The target is Immunity protein 50 of a Streptomyces polymorphic toxin system.

Target sequence: MKYVEIDEGGAAVSIDPGPYLARLPELAGGLPPGARAFATDPRHYEFGGRRCVKDLRPLDMRRTAPADIEIRFGHNCFKHDEDLIVRYSGVSRFQTDILGSCDLTSLGEVILDEILPHPDGCTHELACRPGTLVVACTDLVAQWVPATDDDDRP

Starting antibody Fv, numbered sequentially along each chain: VH: EVQLVQSGAEVKKPGASVKVSCKASGYIFTNVITHWVRQAPGQGLEWIGGINPKLDKTKYRQKFQGRVTMTADTSTSTVYMELSSLRSEDTAVYYCARDMEIDGGPPRHGIFDVWGQGTLVTVSS VL: DVQVTQSPSSLSASVGDRVTITCRSSQSLQYGDYFSRLSWYLHKPGKAPQLLIYEASNRFSGVPDRFSGSGSGTDFTLTISSLQPEDFATYYCMQSEYLPLTFGQGTKVEIK

Modelled complex:
């Protein structure tokens, strides 16, 4: 990540979206509309909040067109009332460090993400526990949806 | 130092209610789920429920639903658990515990690294 | 509800013995490809429970290295490689993949 700080060195782990949030007013102008709306939502990094990306669980991915993908994220039962769907359009890069890239449950819980301007679109980097995912795309649209399963997972 | 300090022992009659407090210090109270666990004499540990103090959002074990209420006071960093319609079977030591947090990192949900000292609740006629 | 069953319910052992406690879950506790959501606790009379092992095999800070955890999915083991006098306690596993959170029934370890 370029600005979001995640330090897992030794026994201490720290996370800080502060440097990213400080740069976001400048970065937002370079973001495509969907990515801008998601990145600038004040709830996005509100730890403990109902629409914070932290603690979401990547569940599955499907291709919706030749260059488009959709990722569904499951909720944490103590935080979220909703699941999250992120739809990426015009995907030019999809990189992950997990084995069996079709099984997103191997990424683990979301620690934090970072959305940056990129030529012809944006990048979305997800740091999960223990996996990572980077998507380069023309745009993304994030939508919170009612949870479809009564899945009380903490 | 991270600490959870509970209120003192209680003696109650059947049908009464009890309210146990758990005061947190040494961490950001609103970022961490607080749970309640009990142990009746001669029995194992039993999870009662938990609360997200930022959202005032609770989850309870089904057998306690309708009898237990958990609340949080963010101004004092204190969680309360109230158990009503007490029965002799509710005699137990009641513990609060928090989800594990590593130095401002993501909480490890359902892993209890810090516990209160316990509160004995005795229900007798 | 996910049931978690410990074995044995109690044991007697001498100082220096290797002690093994098992924990079996009625459902897989596997989270992704990497870890299972099972923890181990030590509980002495008159004291709060103490975390020993989390995510099946990770030793909590300050826990002596004679304590180790292993297993994944549904079958888990706590091992004490060389029992010490201070290890007299009841040991509990707990699953945290599903609500309600559930503990094993406990294993009481007594010195001979």
């Amino acid at each position: 990540m370029k600005y979001v700080e995640i330090d897992e060195g030794g026994a201490a782990v720290s996370i800080d979206p502060g440097p990213y949030l400080a740069r976001l007013p400048e970065l937002a102008g370079g973001l495509p509309p969907g990515a801008r709306a998601f990145a600038t939502d004040p709830r996005h990094y509100e730890f403990g909040g109902r629409r914070c990306v932290k603690d979401l669980r990547p569940l599955d991915m499907r291709r919706t067109a030749p260059a488009d993908i959709e990722i569904r994220f499951g909720h944490n039962c103590f935080k979220h009332d909703e699941d999250l769907i992120v739809r990426y359009s015009g995907v030019s890069r999809f990189q992950t460090d997990i084995l069996g890239s079709c099984d997103l449950t191997s990424l683990g819980e979301v620690i934090l993400d970072e959305i940056l301007p990129h030529p012809d679109g944006c990048t979305h980097e997800l740091a999960c526990r223990p996996g990572t995912l980077v998507v380069a795309c023309t745009d993304l649209v994030a939508q919170w949806v009612p949870a479809t399963d009564d899945d009380d997972r903490p | 130092e991270v600490q959870l300090v509970q209120s003192g022992a209680e003696v109650k009659k059947p049908g009464a209610s009890v309210k146990v407090s758990c005061k947190a210090s040494g961490y950001i109270f609103t970022n961490v789920i607080t749970h309640w666990v009990r142990q009746a004499p001669g029995q194992g540990l039993e999870w009662i429920g938990g609360i997200n103090p930022k959202l005032d959002k609770t989850k309870y074990r089904q057998k306690f639903q309708g009898r237990v209420t958990m609340t949080a006071d963010t101004s004092t960093s204190t969680v309360y658990m109230e158990l009503s319609s007490l029965r002799s079977e509710d005699t137990a030591v009641y513990y609060c515990a928090r989800d594990m947090e590593i130095d401002g990192g993501p909480p490890r949900h359902g892993i209890f690294d810090v516990w209160g000292q316990g509160t004995l609740v005795t229900v007798s006629s | 509800d996910v049931q978690v069953t410990q074995s044995p319910s109690s044991l007697s052992a001498s100082v220096g013995d290797r002690v093994t406690i098992t924990c079996r879950s009625s459902q897989s506790l596997q989270y992704g490809d990497y870890f299972s959501r099972l923890s181990w606790y030590l509980h002495k009379p008159g004291k709060a429970p103490q975390l020993l092992i989390y995510e099946a095999s990770n030793r909590f800070s300050g826990v002596p290295d004679r304590f180790s955890g292993s297993g994944s999915g549904t079958d888990f083991t706590l091992t004490i490689s060389s029992l010490q006098p201070e290890d007299f306690a009841t040991y509990y596993c707990m699953q945290s993949e599903y609500l309600p959170l559930t503990f094993g029934q406990g294993t009481k370890v007594e010195i001979k």

All structures and binding changes here are computed predictions, not measurements.

## Round 1

Do heavy-chain p.Lys54Tyr and light-chain p.Tyr98Arg reduce affinity for the target?

Prediction: No, affinity seems to increase, and both mutations are kept. Heavy-chain Tyr54 replaces a salt bridge to target Glu46 with a hydrogen bond and lies against target Gly48 and Gly49, whose lack of side chains may suit a flat ring. Light-chain Arg98 trades a hydrogen bond with target Arg153 for a salt bridge to neighbouring Asp152. Either could explain the gain.

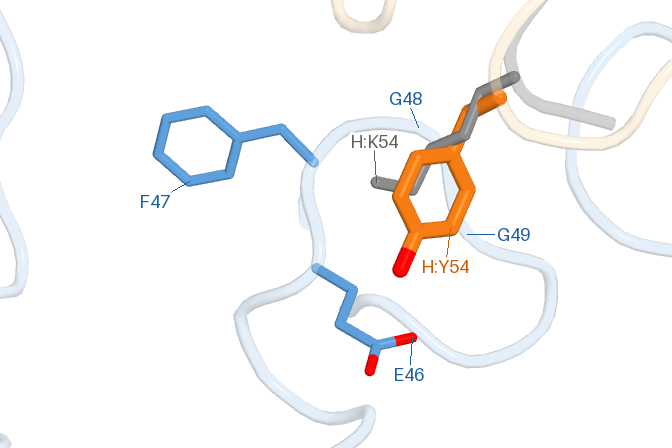
Heavy-chain p.Lys54Tyr, old side chain gray and new orange, beside target Glu46 to Gly49 in blue. These views use one predicted model apiece and draw its polar contacts as dashes; the text follows the consensus of the predictions, so the two can differ.

## Round 2

Do light-chain p.Tyr31Phe and p.Leu99Phe improve binding, or are they a liability?

Prediction: They are a liability and are dropped. Lacking a hydroxyl, light-chain Phe31 loses the hydrogen bond to target Gly108's backbone, along with packing against target Arg57. Light-chain Phe99 keeps leucine's contacts and adds target Arg153. The lost bond or the added bulk may be responsible.

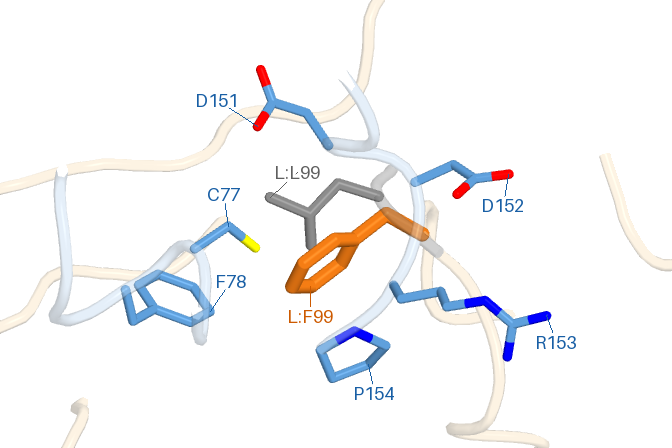
Light-chain p.Leu99Phe with target Cys77, Phe78 and Asp151 to Pro154.

## Round 3

In which direction do heavy-chain p.Asp103Tyr and light-chain p.Ser96Met push binding?

Prediction: Nowhere; it stays put, so neither is kept. Heavy-chain position 103 loses its backbone hydrogen bond to target Ser14, apparently a dispensable link. Light-chain Met96, like serine, only grazes target Pro154.

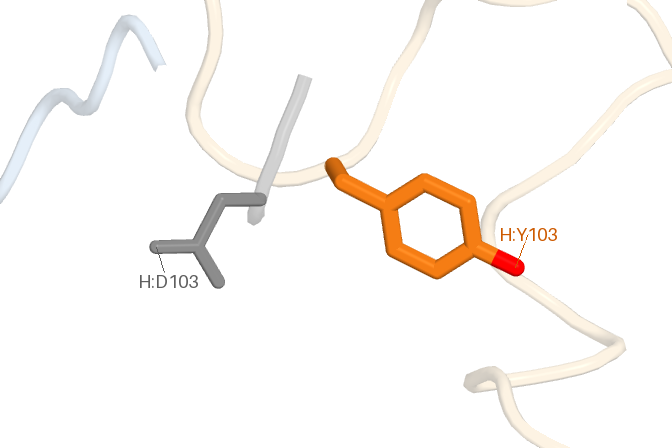
Heavy-chain p.Asp103Tyr, old binder overlaid on the new pose, with no target residue close enough to draw.

## Round 4

How does heavy-chain p.Arg108Tyr with light-chain p.Glu97Lys fare against the best design so far?

Prediction: It fares about equally and is set aside. Heavy-chain Tyr108 removes a positive charge near target Arg129 and settles against target Asp55, Asn76 and Lys79. Light-chain Lys97 forfeits a salt bridge to target Arg153, so gain and loss may cancel.

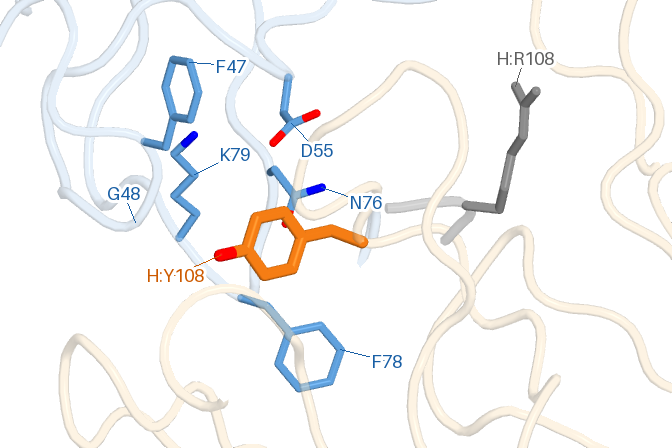
Heavy-chain p.Arg108Tyr, overlaid near target Asp55, Asn76 and Lys79.

## Round 5

Does the design gain or lose affinity with light-chain p.Tyr31Trp and p.Arg98Ser?

Prediction: Neither; affinity is conserved, and both are dropped. Light-chain Trp31 still donates a hydrogen bond to target Gly108, and its larger ring reaches target Leu59, Thr105 and Arg153. That may offset the salt bridge to target Asp152 that serine cannot make.

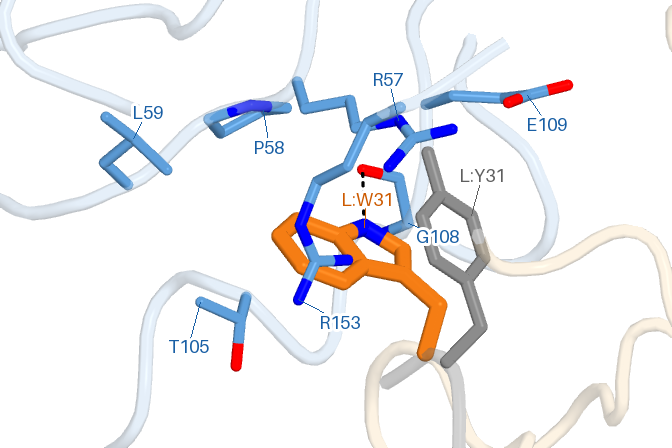
Light-chain p.Tyr31Trp among target Arg57, Leu59, Thr105, Gly108 and Arg153.

## Round 6

Do heavy-chain p.Ile33Thr and light-chain p.Arg37Lys reduce affinity?

Prediction: No, affinity seems steady, and neither is adopted. Both replacements do the old job: threonine rests against target Phe78, and lysine supplies the positive charge for the salt bridge to target Glu109.

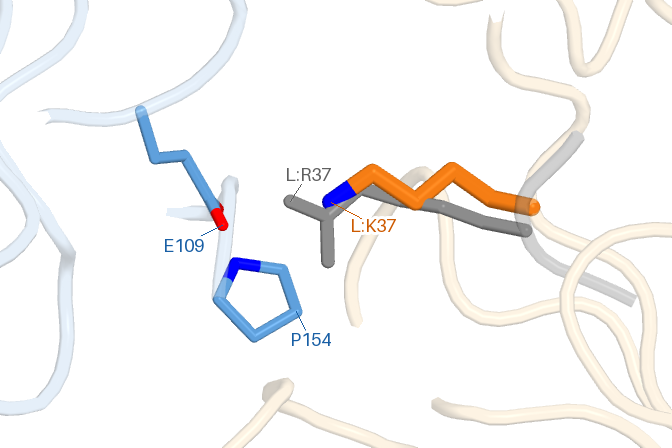
Light-chain p.Arg37Lys beside target Glu109 and Pro154.

## Round 7

Do heavy-chain p.Ile33Tyr and light-chain p.Leu99Tyr improve binding, or are they a liability?

Prediction: They are a large liability and are dropped. Both tyrosines still touch target Phe78, but heavy-chain His35 loses contact with it, and heavy-chain Lys57 loses its hydrogen bond to target Cys77. Two added rings may overcrowd this patch, though their separate effects are unknown.

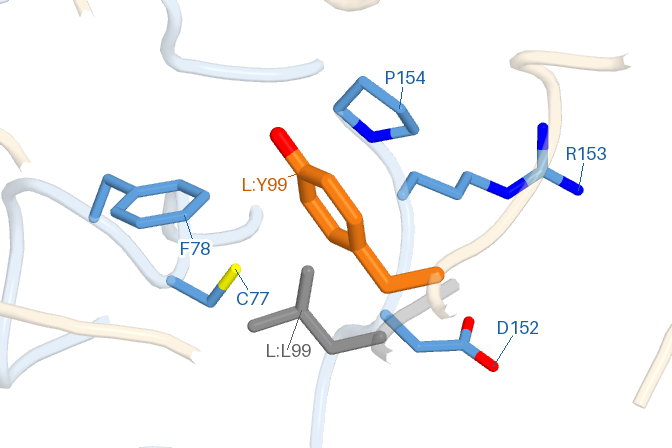
Light-chain p.Leu99Tyr with target Cys77, Phe78 and Asp152 to Pro154.

## Round 8

In which direction do heavy-chain p.Gly104Ala and p.Arg108His push binding?

Prediction: It stays put, so neither is kept. Alanine gains packing against target Ser14 and a backbone hydrogen bond with target Ile15. Histidine lies against target Asp55, whereas arginine sat by the like-charged target Arg129. These seemingly helpful contacts do not explain the tie.

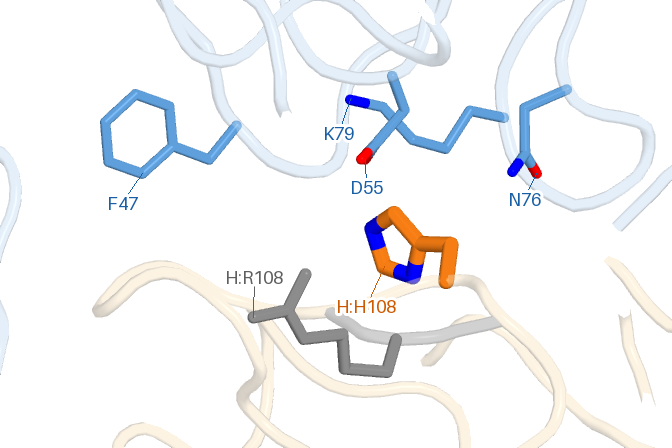
Heavy-chain p.Arg108His, overlaid near target Phe47, Asp55, Asn76 and Lys79.

## Round 9

How does heavy-chain p.Lys57Arg with light-chain p.Gly32Tyr compare with the best design so far?

Prediction: It fares about equally and is set aside. Arginine preserves the salt bridge to target Asp81 and packing against target Phe78. Tyrosine adds contact with target Gly108, without evident benefit.

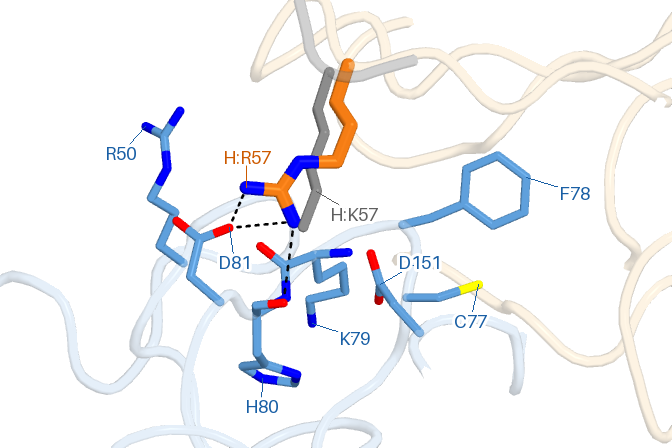
Heavy-chain p.Lys57Arg beside target Arg50 and Cys77 to Asp81.

## Round 10

Is affinity gained or lost with heavy-chain p.Gly105Leu and light-chain p.Ser96Thr?

Prediction: Neither; affinity is conserved, and both are dropped. Leucine makes a hydrophobic contact with target Ile15, which glycine only brushed. Threonine, like serine, scarcely reaches target Pro154.

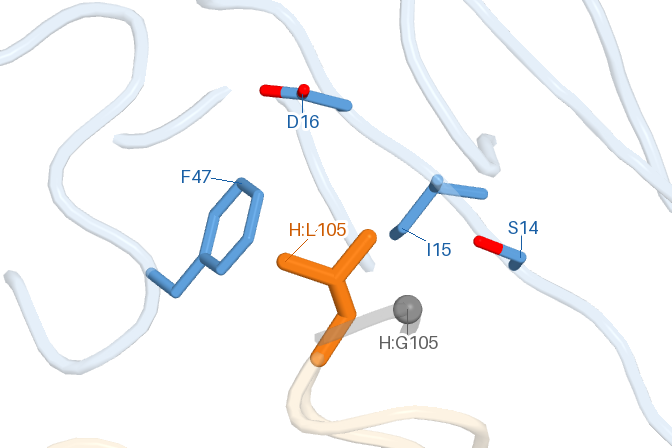
Heavy-chain p.Gly105Leu, overlaid near target Ser14, Ile15, Asp16 and Phe47.

## Round 11

Do heavy-chain p.Gly104Leu and light-chain p.Leu99Ile reduce affinity?

Prediction: No, affinity seems steady, and neither is adopted. Heavy-chain Leu104 merely skims target Ile15. Light-chain Ile99 loses target Phe78 but holds target Cys77, Asp152 and Pro154, suggesting that a leucine-sized substitute fits.

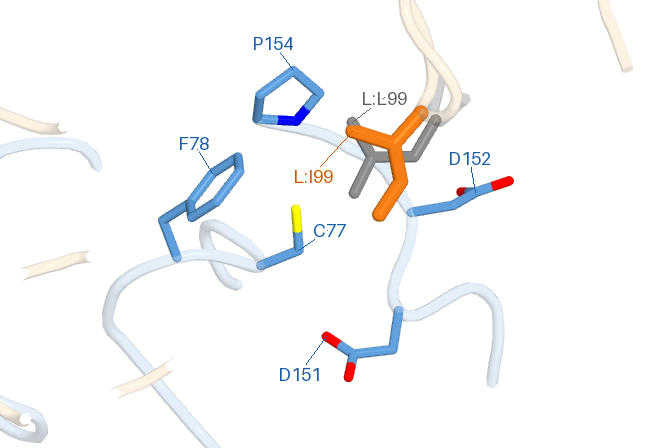
Light-chain p.Leu99Ile with target Cys77, Phe78, Asp152 and Pro154.

## Round 12

Do heavy-chain p.Gly50Glu and p.Pro106Thr improve binding, or are they a liability?

Prediction: They are a large liability and are dropped. The variant cannot be placed reliably on the target, so its contacts are unknown. Heavy-chain Pro106 had touched target Ile111, and heavy-chain Gly50 had bordered target Phe78, where a larger, charged side chain may not fit.

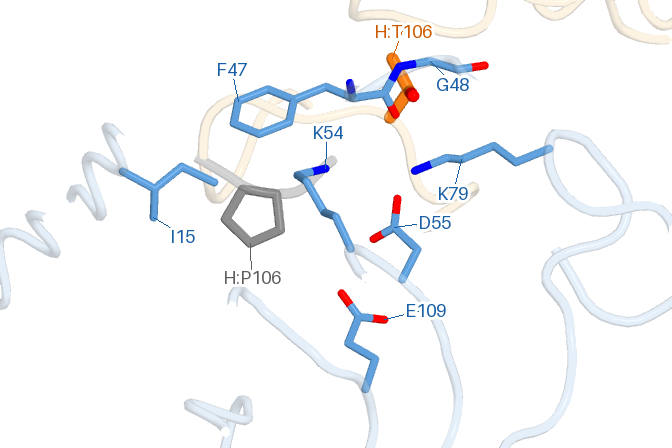
Heavy-chain p.Pro106Thr, laid onto the earlier pose, near target Ile15, Phe47, Lys54 and Asp55.

## Round 13

In which direction do heavy-chain p.Gly105Ile and light-chain p.Asp33Lys push binding?

Prediction: Upward, and both are kept. Heavy-chain Ile105 finds no lasting contact. Light-chain Lys33 gives up a hydrogen bond to target Ser101 and bonds through its backbone to target Ser106, while light-chain Phe35 gains packing against target Gly108. The light-chain loop may sit better, but neither mutation can be credited alone.

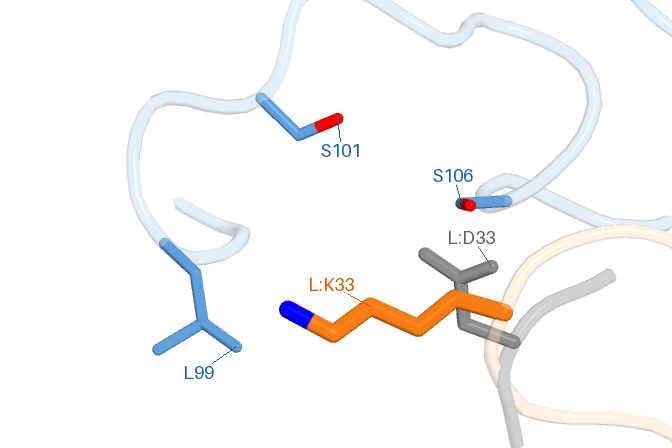
Light-chain p.Asp33Lys beside target Leu99, Ser101 and Ser106.

## Round 14

How do heavy-chain p.Leu55Ile and p.His109Ser fare against the best design so far?

Prediction: About equally, so they are set aside. Isoleucine retains target Arg50 and Lys79 but loses target Gly49. Serine gives up histidine's hydrogen bond to target Asp55 and meets target Phe78, possibly an even trade.

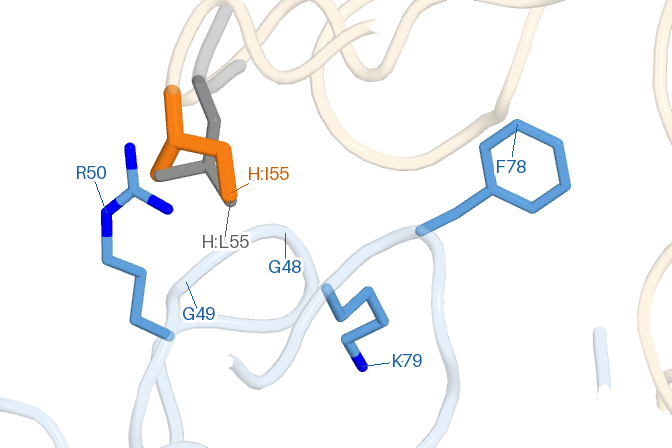
Heavy-chain p.Leu55Ile with target Gly49, Arg50 and Lys79.

## Round 15

Is affinity gained or lost with heavy-chain p.Pro106Thr and light-chain p.Gly32Ala?

Prediction: Neither; affinity is conserved, and both are dropped. Threonine picks up target Ile15 and Phe47, while alanine touches target Pro130 as light-chain Tyr34 leaves it. Tolerance of threonine here points to heavy-chain p.Gly50Glu as the likelier problem in round 12.

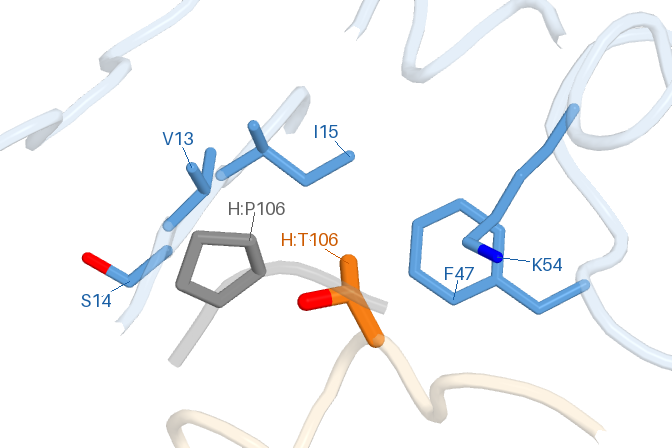
Heavy-chain p.Pro106Thr, overlaid near target Val13 to Ile15 and Phe47.

## Round 16

Do heavy-chain p.Ile33Val and p.Leu55Ile reduce affinity?

Prediction: No, affinity seems steady, and neither is adopted. These conservative swaps preserve most of the packing, with valine against target Phe78 and the new isoleucine against target Arg50 and Lys79.

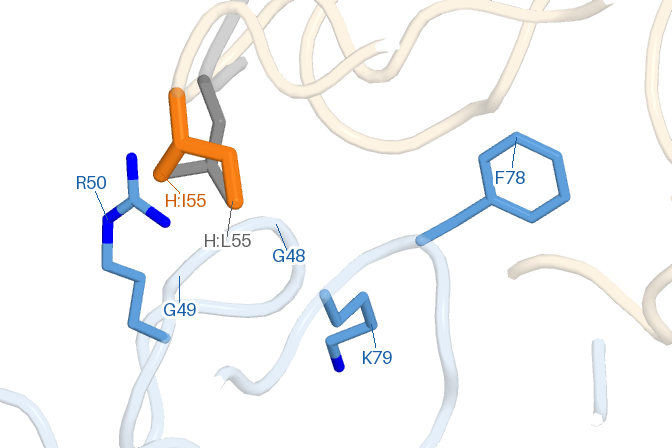
Heavy-chain p.Leu55Ile beside target Arg50, Phe78 and Lys79.

## Round 17

Do light-chain p.Lys33Val and p.Arg37Leu improve binding, or are they a liability?

Prediction: Neither; they are neutral and are not kept. Valine retains the backbone hydrogen bond to target Ser106, suggesting that lysine's charge is unnecessary. Leucine loses the salt bridge to target Glu109 at no apparent net cost.

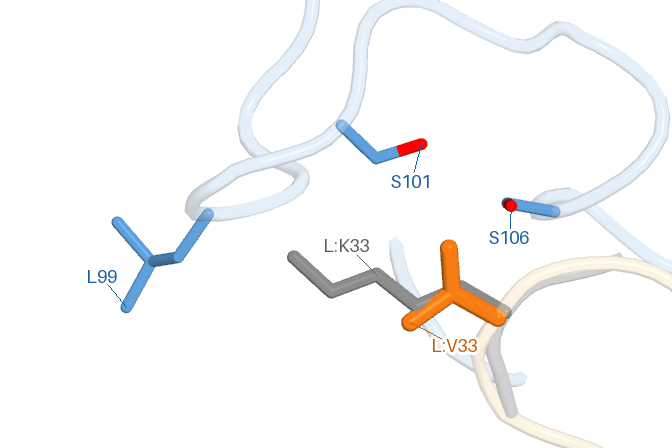
Light-chain p.Lys33Val beside target Leu99, Ser101 and Ser106.

## What the predictions favor

The best design comes from round 13 and is predicted to bind far better than the start. It carries heavy-chain p.Lys54Tyr and p.Gly105Ile with light-chain p.Asp33Lys and p.Tyr98Arg.

Final sequence: VH: EVQLVQSGAEVKKPGASVKVSCKASGYIFTNVITHWVRQAPGQGLEWIGGINPYLDKTKYRQKFQGRVTMTADTSTSTVYMELSSLRSEDTAVYYCARDMEIDGIPPRHGIFDVWGQGTLVTVSS VL: DVQVTQSPSSLSASVGDRVTITCRSSQSLQYGKYFSRLSWYLHKPGKAPQLLIYEASNRFSGVPDRFSGSGSGTDFTLTISSLQPEDFATYYCMQSERLPLTFGQGTKVEIK

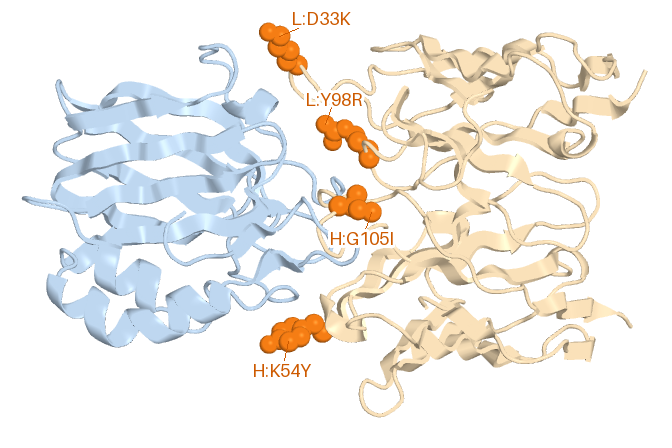
The final complex, target pale blue and binder pale orange, with mutated side chains as orange spheres.

The modelled interface centres on target Phe78, surrounded by heavy-chain Ile33, His35, Lys57 and Lys59 and light-chain Leu99. The predictions favor modest, non-aromatic side chains at heavy-chain 33 and light-chain 99, and glycine at heavy-chain 50. Either lysine or arginine at heavy-chain 57 pairs with target Asp81.

Around this core, they favor heavy-chain Tyr54 against target Gly48 and Gly49, together with light-chain Arg98 beside target Asp152. Light-chain 31 seems to suit a ring that can donate a hydrogen bond. Lysine or valine serves at light-chain 33 in place of aspartate, alongside heavy-chain Ile105, in a heavy-chain loop that tolerates many substitutions.

Because the mutations come in pairs, individual blame remains an inference. Still, the predictions argue against phenylalanine at light-chain 31 and 99 together and, most strongly, against crowding target Phe78 with extra rings or a glutamate.